Engineer: The site on our target, a bacterial DUF4249 family protein, mixes hydrophobic strand residues with charged and polar side chains, so a binder has to cover the former while accommodating the latter. We start from a nanobody, with residues numbered sequentially along each chain.

Target: MKNAVYVLLGLVLLGAMSSCESKDPAILKVFVRSSSNQLMSGAKVVVIGDQQSNPPTGAFVDTSYTNTSGFTAVDMDQYFDLSGPDNTTGYFDIVVKHNNKIGTGYTRCRVHTTAVETIFLPN

Starting binder: QVQLQESGGGLVQAGGSLRLSCAASGSIASDPVMTWYRQAPGKQREWVATMVDDDMKKYASSVEGRFTLSRDNAKNTVYLQMNSLKPEDTAVYYCNLAQGFSSYWGQGTQVTVSS

The two are predicted to dock like this:
Amino acid sequence: MKNAVYVLLGLVLLGAMSSCESKDPAILKVFVRSSSNQLMSGAKVVVIGDQQSNPPTGAFVDTSYTNTSGFTAVDMDQYFDLSGPDNTTGYFDIVVKHNNKIGTGYTRCRVHTTAVETIFLPN
Amino acid sequence: QVQLQESGGGLVQAGGSLRLSCAASGSIASDPVMTWYRQAPGKQREWVATMVDDDMKKYASSVEGRFTLSRDNAKNTVYLQMNSLKPEDTAVYYCNLAQGFSSYWGQGTQVTVSS
Repeated sequence: MKNAVYVLLGLVLLGAMSSCESKDPAILKVFVRSSSNQLMSGAKVVVIGDQQSNPPTGAFVDTSYTNTSGFTAVDMDQYFDLSGPDNTTGYFDIVVKHNNKIGTGYTRCRVHTTAVETIFLPN
Repeated sequence: QVQLQESGGGLVQAGGSLRLSCAASGSIASDPVMTWYRQAPGKQREWVATMVDDDMKKYASSVEGRFTLSRDNAKNTVYLQMNSLKPEDTAVYYCNLAQGFSSYWGQGTQVTVSS
């Protein structure tokens, strides 16, 4: 009878996996809404590093599409992992398209933090 | 490995028009982001316009309604049509191409708008 051993082993593995993730990921969550405030699925979202920010953000271009809940969650550790340990903040332009309507935005992202930005499409 | 060449700058009277070109060559991805910047003497370089796609364009408020981006994908060239030019538009105009984690700059083209 070793059912308790299997449960303990499973719990230890889950605990070990949790302790290996000591930091939250950097995420940019972009919601896209119509001018009538409806969440828009399938919108194209392009995130672009602002090389003219102060301090400058490095080059970065990521394209994704909003899901059925009207958002995309962009993994910003792609940027921070390459930008070096001293770069904890970046500035990003956001351009979105849905049904030939364009929206734009601008946000700051930080390591270990979720940034949330909502882009409204024009009429 | 990307090379950019700007052209189309020059001297024009206020109210006039110019069309700038930024021709790209080399290993260009399918969806590069192309941006125009400008720098007047003694000033910081400022953003002018960004082209993500034929229908995904963004303009600085100082130029919106006067400047228009377009491109010719067959030539890998982006154009900046500049109308209703003002003396404050006088600057060296630079294009930038960003793709993935890399960016590339042209040498710049001078635009001078006389009053």

Analyst: All structures and binding outcomes here are computed predictions, not measurements. In the starting model, the binder's CDR2 lies against target strands carrying Val46, Val95, Lys44 and Lys97, while its CDR3 meets the region around target Phe60 and Val61. Each trial mutates the working design, meaning the best binder so far.

Engineer: Binder Lys58, in CDR2, forms a salt bridge with target Asp93 and rests against Thr104. Suppose K58Y were introduced. What would happen to binding?

Analyst: It would probably weaken. The variant has no reliable pose, so the cause is uncertain, though a bulky ring may fit poorly here.

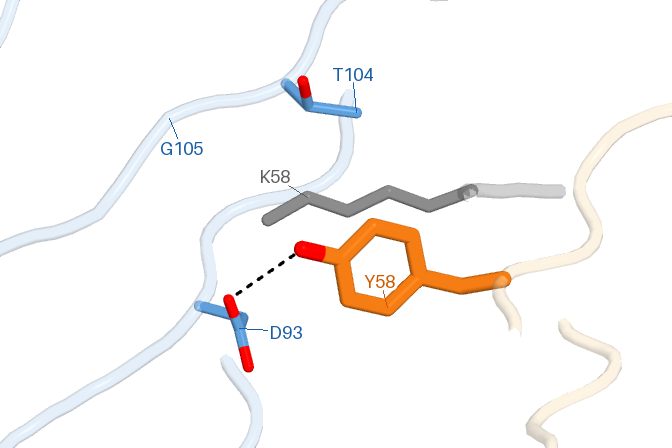
K58Y, with the old side chain in gray, the new one in orange, and target Asp93, Thr104 and Gly105 in blue. The close-ups each come from a single predicted structure, whose polar contacts are dashed; the discussion ignores those that don't recur across predictions.

Engineer: How is binding affected by K58F, which replaces the same partner of target Asp93 and Thr104?

Analyst: Negatively, in the prediction. Phe58 lies against target Ile48 and Val95, but the binder docks differently. That suggests the original arrangement does not readily hold a ring, with or without a hydroxyl.

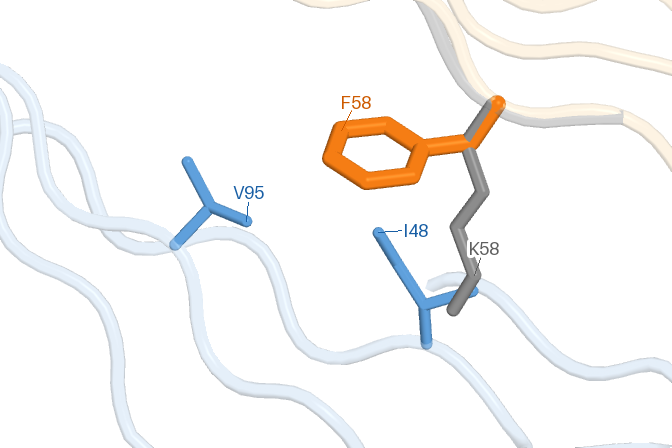
K58F with target Ile48 and Val95, the old binder superimposed on the new pose.

Engineer: Binder Met56, in CDR2, contacts target Lys44, Val95, Val96, Lys97 and Ile102. What is the expected outcome of M56E?

Analyst: Probably much diminished binding, and no dependable pose emerges. The nearby lysines might seem to invite an acid, but their stems are hydrocarbon. Burying a carboxylate among those stems and the valines is likely costly.

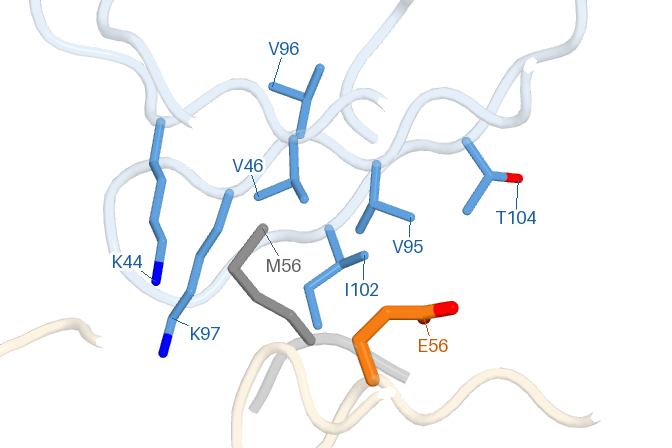
M56E amid target Lys44, Val95, Val96, Lys97 and Ile102.

Engineer: In CDR3, binder Phe101 nestles against target Phe60 and the helix residues Gln78 and Leu82. Would F101Y be considered an affinity-maturing mutation?

Analyst: No, it is predicted to erode affinity. The pose shifts, Tyr101 finds no stable contact, and binder Met56 loses its packing against target Lys97. The added hydroxyl may be unwelcome in this largely nonpolar spot.

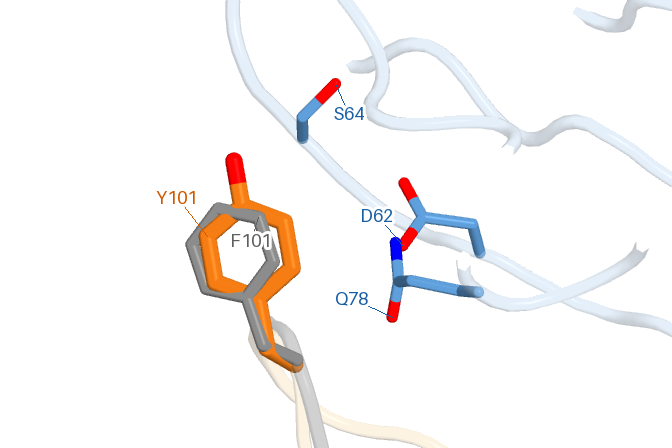
F101Y with target Asp62, Ser64 and Gln78, the old binder superimposed on the new pose.

Engineer: Suppose F101W replaced that ring beside target Phe60, Gln78 and Leu82. Would this become a poorer binder?

Analyst: Yes, likely a poorer one. The binder shifts, and Trp101 lies against target Ser64 instead. The larger indole presumably cannot occupy the phenyl ring's niche.

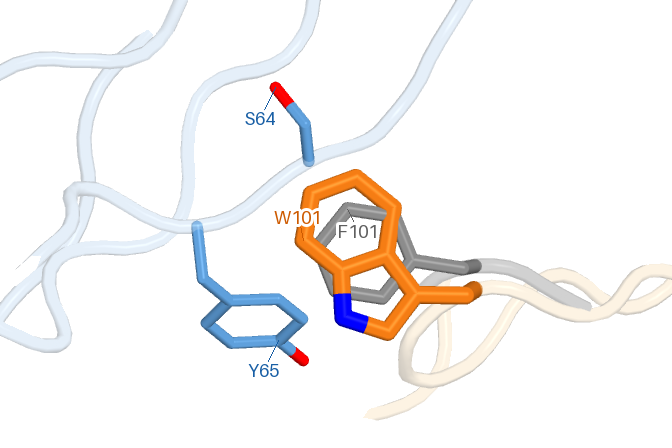
F101W with target Ser64 and Tyr65, the old binder superimposed on the new pose.

Engineer: Binder Asp55, in CDR2, leans on target Lys97 and forms a salt bridge with it. What would happen if D55N were introduced?

Analyst: Binding would probably weaken sharply, and the model settles on no clear pose. The amide keeps aspartate's shape without its charge, but that alone does not establish why the loss is so large.

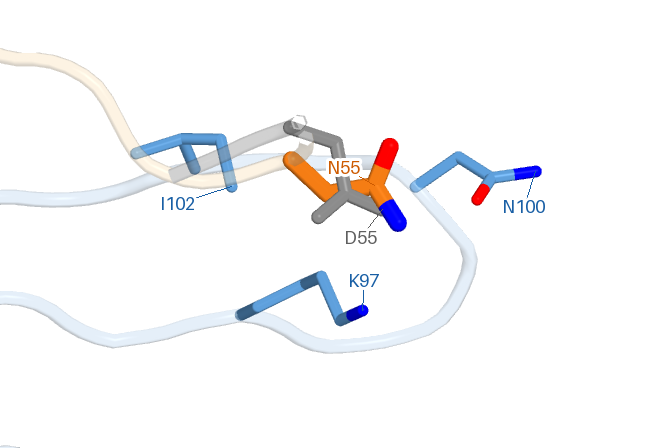
D55N placed on the earlier design's pose, with target Lys97, Asn100 and Ile102.

Engineer: How is binding affected when D55T replaces that same partner of target Lys97?

Analyst: Negatively, by prediction. Again the pose is uncertain, so contacts offer no explanation. Threonine's branching next to the backbone might disturb the loop.

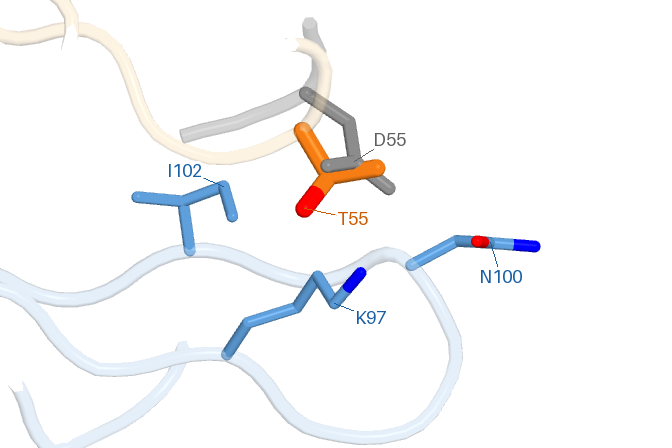
D55T placed on the earlier design's pose, with target Lys97, Asn100 and Ile102.

Engineer: Binder Lys57, in CDR2, has no consistent contact with the target. What is the expected outcome of K57I?

Analyst: Probably diminished binding. Ile57 only grazes target Ile102, so the added hydrophobic surface finds little to cover. The contacts do not explain the decline itself.

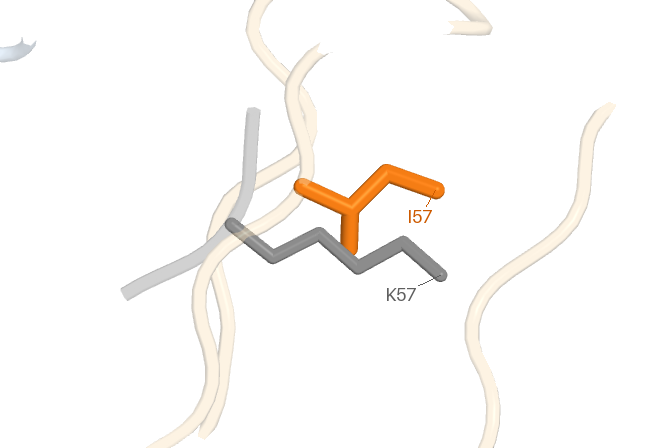
K57I, with no target residue near enough to be drawn.

Engineer: Binder Ser102, in CDR3, just brushes target Ala59. Would S102I mature affinity?

Analyst: No, predicted affinity falls steeply, and no trustworthy pose remains. Perhaps a bulky, branched residue distorts the loop that presents binder Phe101.

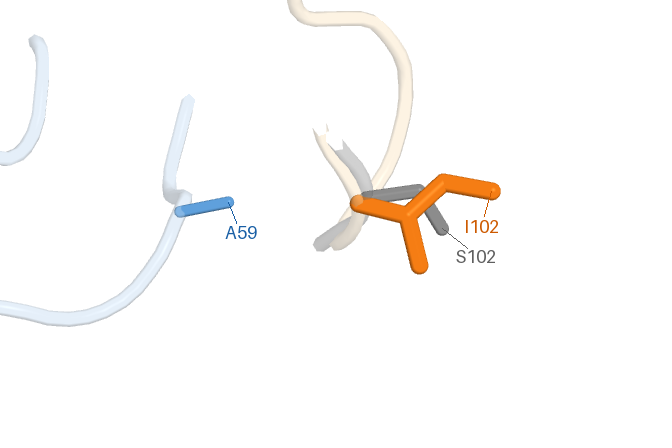
S102I placed on the earlier design's pose, with target Ala59.

Engineer: Binder Val52, in CDR2, sits against target Val46 and Val95. With V52W present, would this be a poorer binder?

Analyst: Yes, it is predicted to be far poorer, with no convincing pose. Three valines make a compact hydrophobic contact, which probably leaves no room for tryptophan.

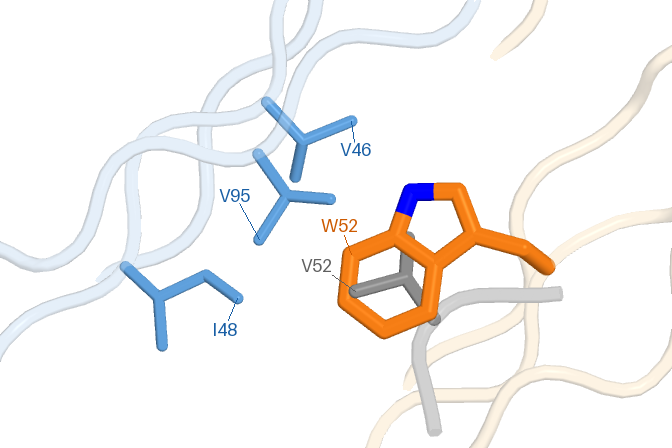
V52W with target Val46, Ile48 and Val95.

Engineer: Back at binder Asp55, the salt-bridge partner of target Lys97, suppose D55A were introduced. What would happen?

Analyst: Probably little change in binding at all. Ala55 only skims target Lys97 and Ile102, so the salt bridge appears dispensable, and lost charge alone cannot explain the asparagine and threonine results. The starting sequence remains the working design.

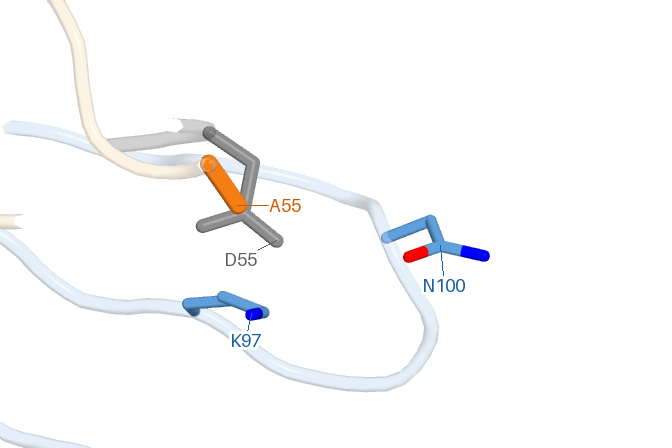
D55A with target Lys97 and Asn100.

Engineer: Binder Ala98, in CDR3, makes only glancing contact with target Gln51 and Val61. How is binding affected by A98M?

Analyst: Positively, and by a large predicted margin. Met98 fits against target Gln51, Ala59, Phe60 and Val61. Its long, flexible, nonpolar side chain seems to fill space that alanine leaves empty where a target loop joins a strand. A98M enters the working design.

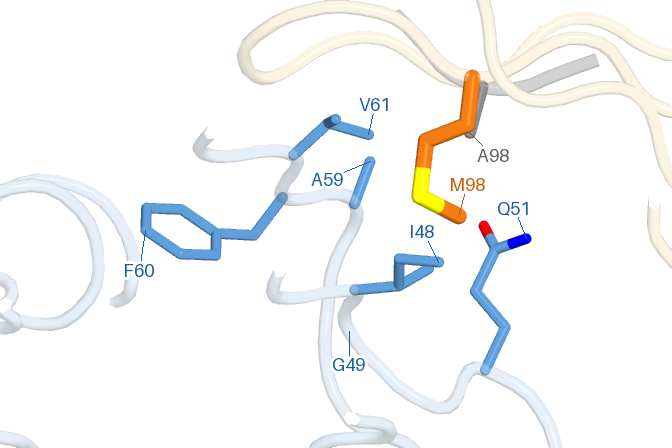
A98M with target Ile48, Gly49, Gln51, Ala59, Phe60 and Val61.

Engineer: On that background, binder Met56 still spans target Lys44, Val95, Val96, Lys97 and Ile102. What outcome is expected from M56V?

Analyst: Probably diminished binding. Val56 keeps target Val95, Lys97 and Ile102 but loses Lys44 and Val96. This suggests the position needs reach as well as hydrophobicity, and Met56 stays.

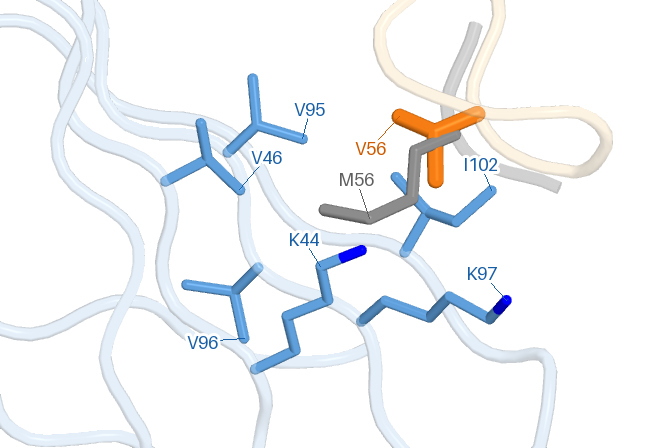
M56V with target Lys44, Val46, Val95, Val96, Lys97 and Ile102.

Engineer: Binder Lys58 still pairs with target Asp93 and lies against Thr104. Would K58V count as affinity-maturing?

Analyst: Yes, it is predicted to mature affinity. Val58 makes only light contact with target Val95, Ile102 and Thr104, the salt bridge is gone, and binder Met56 loses its packing against target Ile102, so the contacts do not readily explain the gain. A compact nonpolar residue may suit this surface better than lysine or an aromatic ring, although the rings were tried without A98M. K58V joins A98M in the working design.

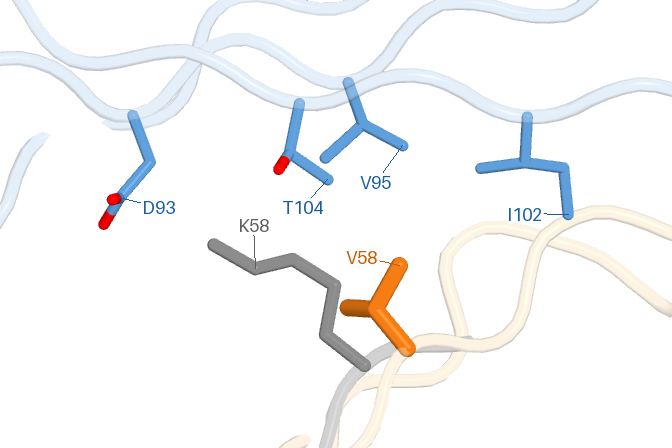
K58V with target Asp93, Val95, Ile102 and Thr104.

Engineer: Binder Lys57 now grazes target Ile102. Suppose K57L were present. Would the binder be poorer?

Analyst: No, probably about as good as before. Leu57 also just grazes target Ile102. Binder Val58 settles more closely onto target Val95 and Thr104, but with no evident benefit, so the mutation is not kept.

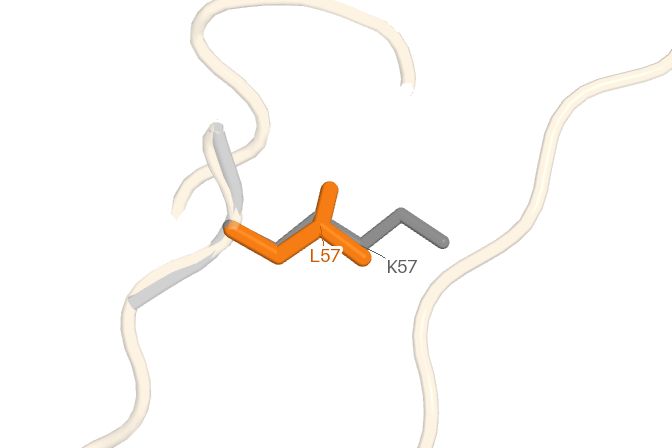
K57L, with no target residue near enough to be drawn.

Engineer: Binder Asp55 retains its packing and salt bridge with target Lys97. What would happen to binding with D55Q?

Analyst: Probably little change. Gln55 hydrogen-bonds to target Lys97, and binder Val58 gains packing against target Thr104. As with alanine, a negative charge seems unnecessary, though why asparagine fares so much worse remains unexplained. The working design keeps Asp55.

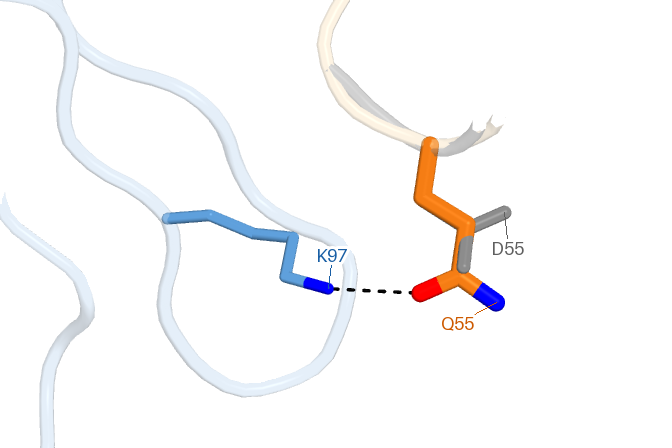
D55Q with target Lys97.

Engineer: Binder Phe101 still sits among target Phe60, Gln78 and Leu82. How is binding affected by F101H?

Analyst: Negatively, according to the prediction. The binder adopts another pose, in which His101 holds no lasting contact. A smaller, more polar ring is probably a poor match for that patch, and Phe101 stays.

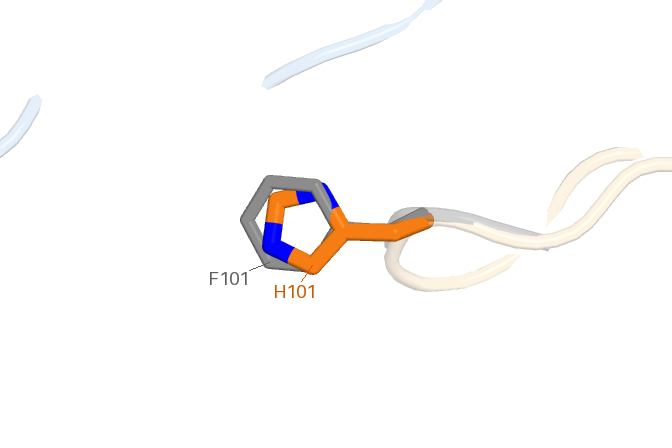
F101H, with the old binder superimposed on the new pose and no target residue near enough to be drawn.

Engineer: Which design comes out best overall?

Analyst: A98M/K58V, which is predicted to bind far better than the start and has a confidently modelled interface.

Final binder: QVQLQESGGGLVQAGGSLRLSCAASGSIASDPVMTWYRQAPGKQREWVATMVDDDMKVYASSVEGRFTLSRDNAKNTVYLQMNSLKPEDTAVYYCNLMQGFSSYWGQGTQVTVSS

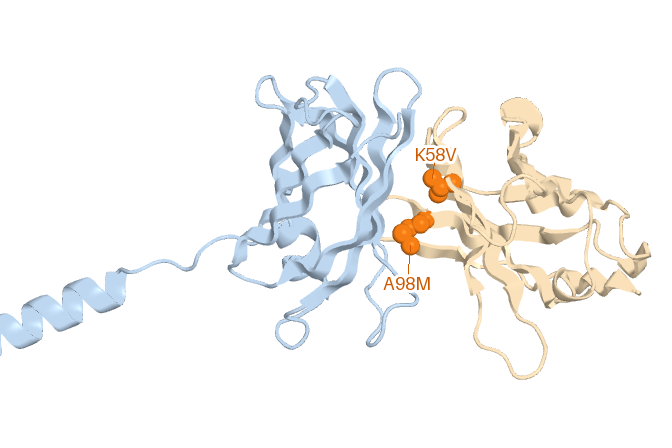
The whole final complex, with the target in pale blue, the binder in pale orange and the A98M/K58V side chains as orange spheres.

Engineer: What does this target want from a binder?

Analyst: The predictions favor nonpolar side chains sized to each space. In CDR3, that means methionine at 98, reaching target Gln51 and Ala59 through Val61, and phenylalanine at 101, against target Phe60, Gln78 and Leu82. In CDR2, it means a small valine at 52 against target Val46 and Val95, a long methionine at 56 spanning target Lys44 and Val95 through Lys97, and a compact valine at 58.

Other modelled contacts persist but go untested by mutation. Binder Val33 lies against target Ile48 and Val61, and binder Tyr37 against target Gln52. Binder Asp53 forms a salt bridge with target Lys44, binder Gly100 shares a backbone hydrogen bond with target Val61, and binder Ser103 hydrogen-bonds to target Gln51.

The salt bridges from binder positions 55 and 58 appear dispensable, with alanine or glutamine tolerated at 55, and neither hydrophobic replacement at 57 helps. The predictions argue against aromatic bulk at 52 or 58, asparagine or threonine at 55, an acidic or shorter side chain at 56, isoleucine at 57 or 102, and a larger or more polar ring at 101.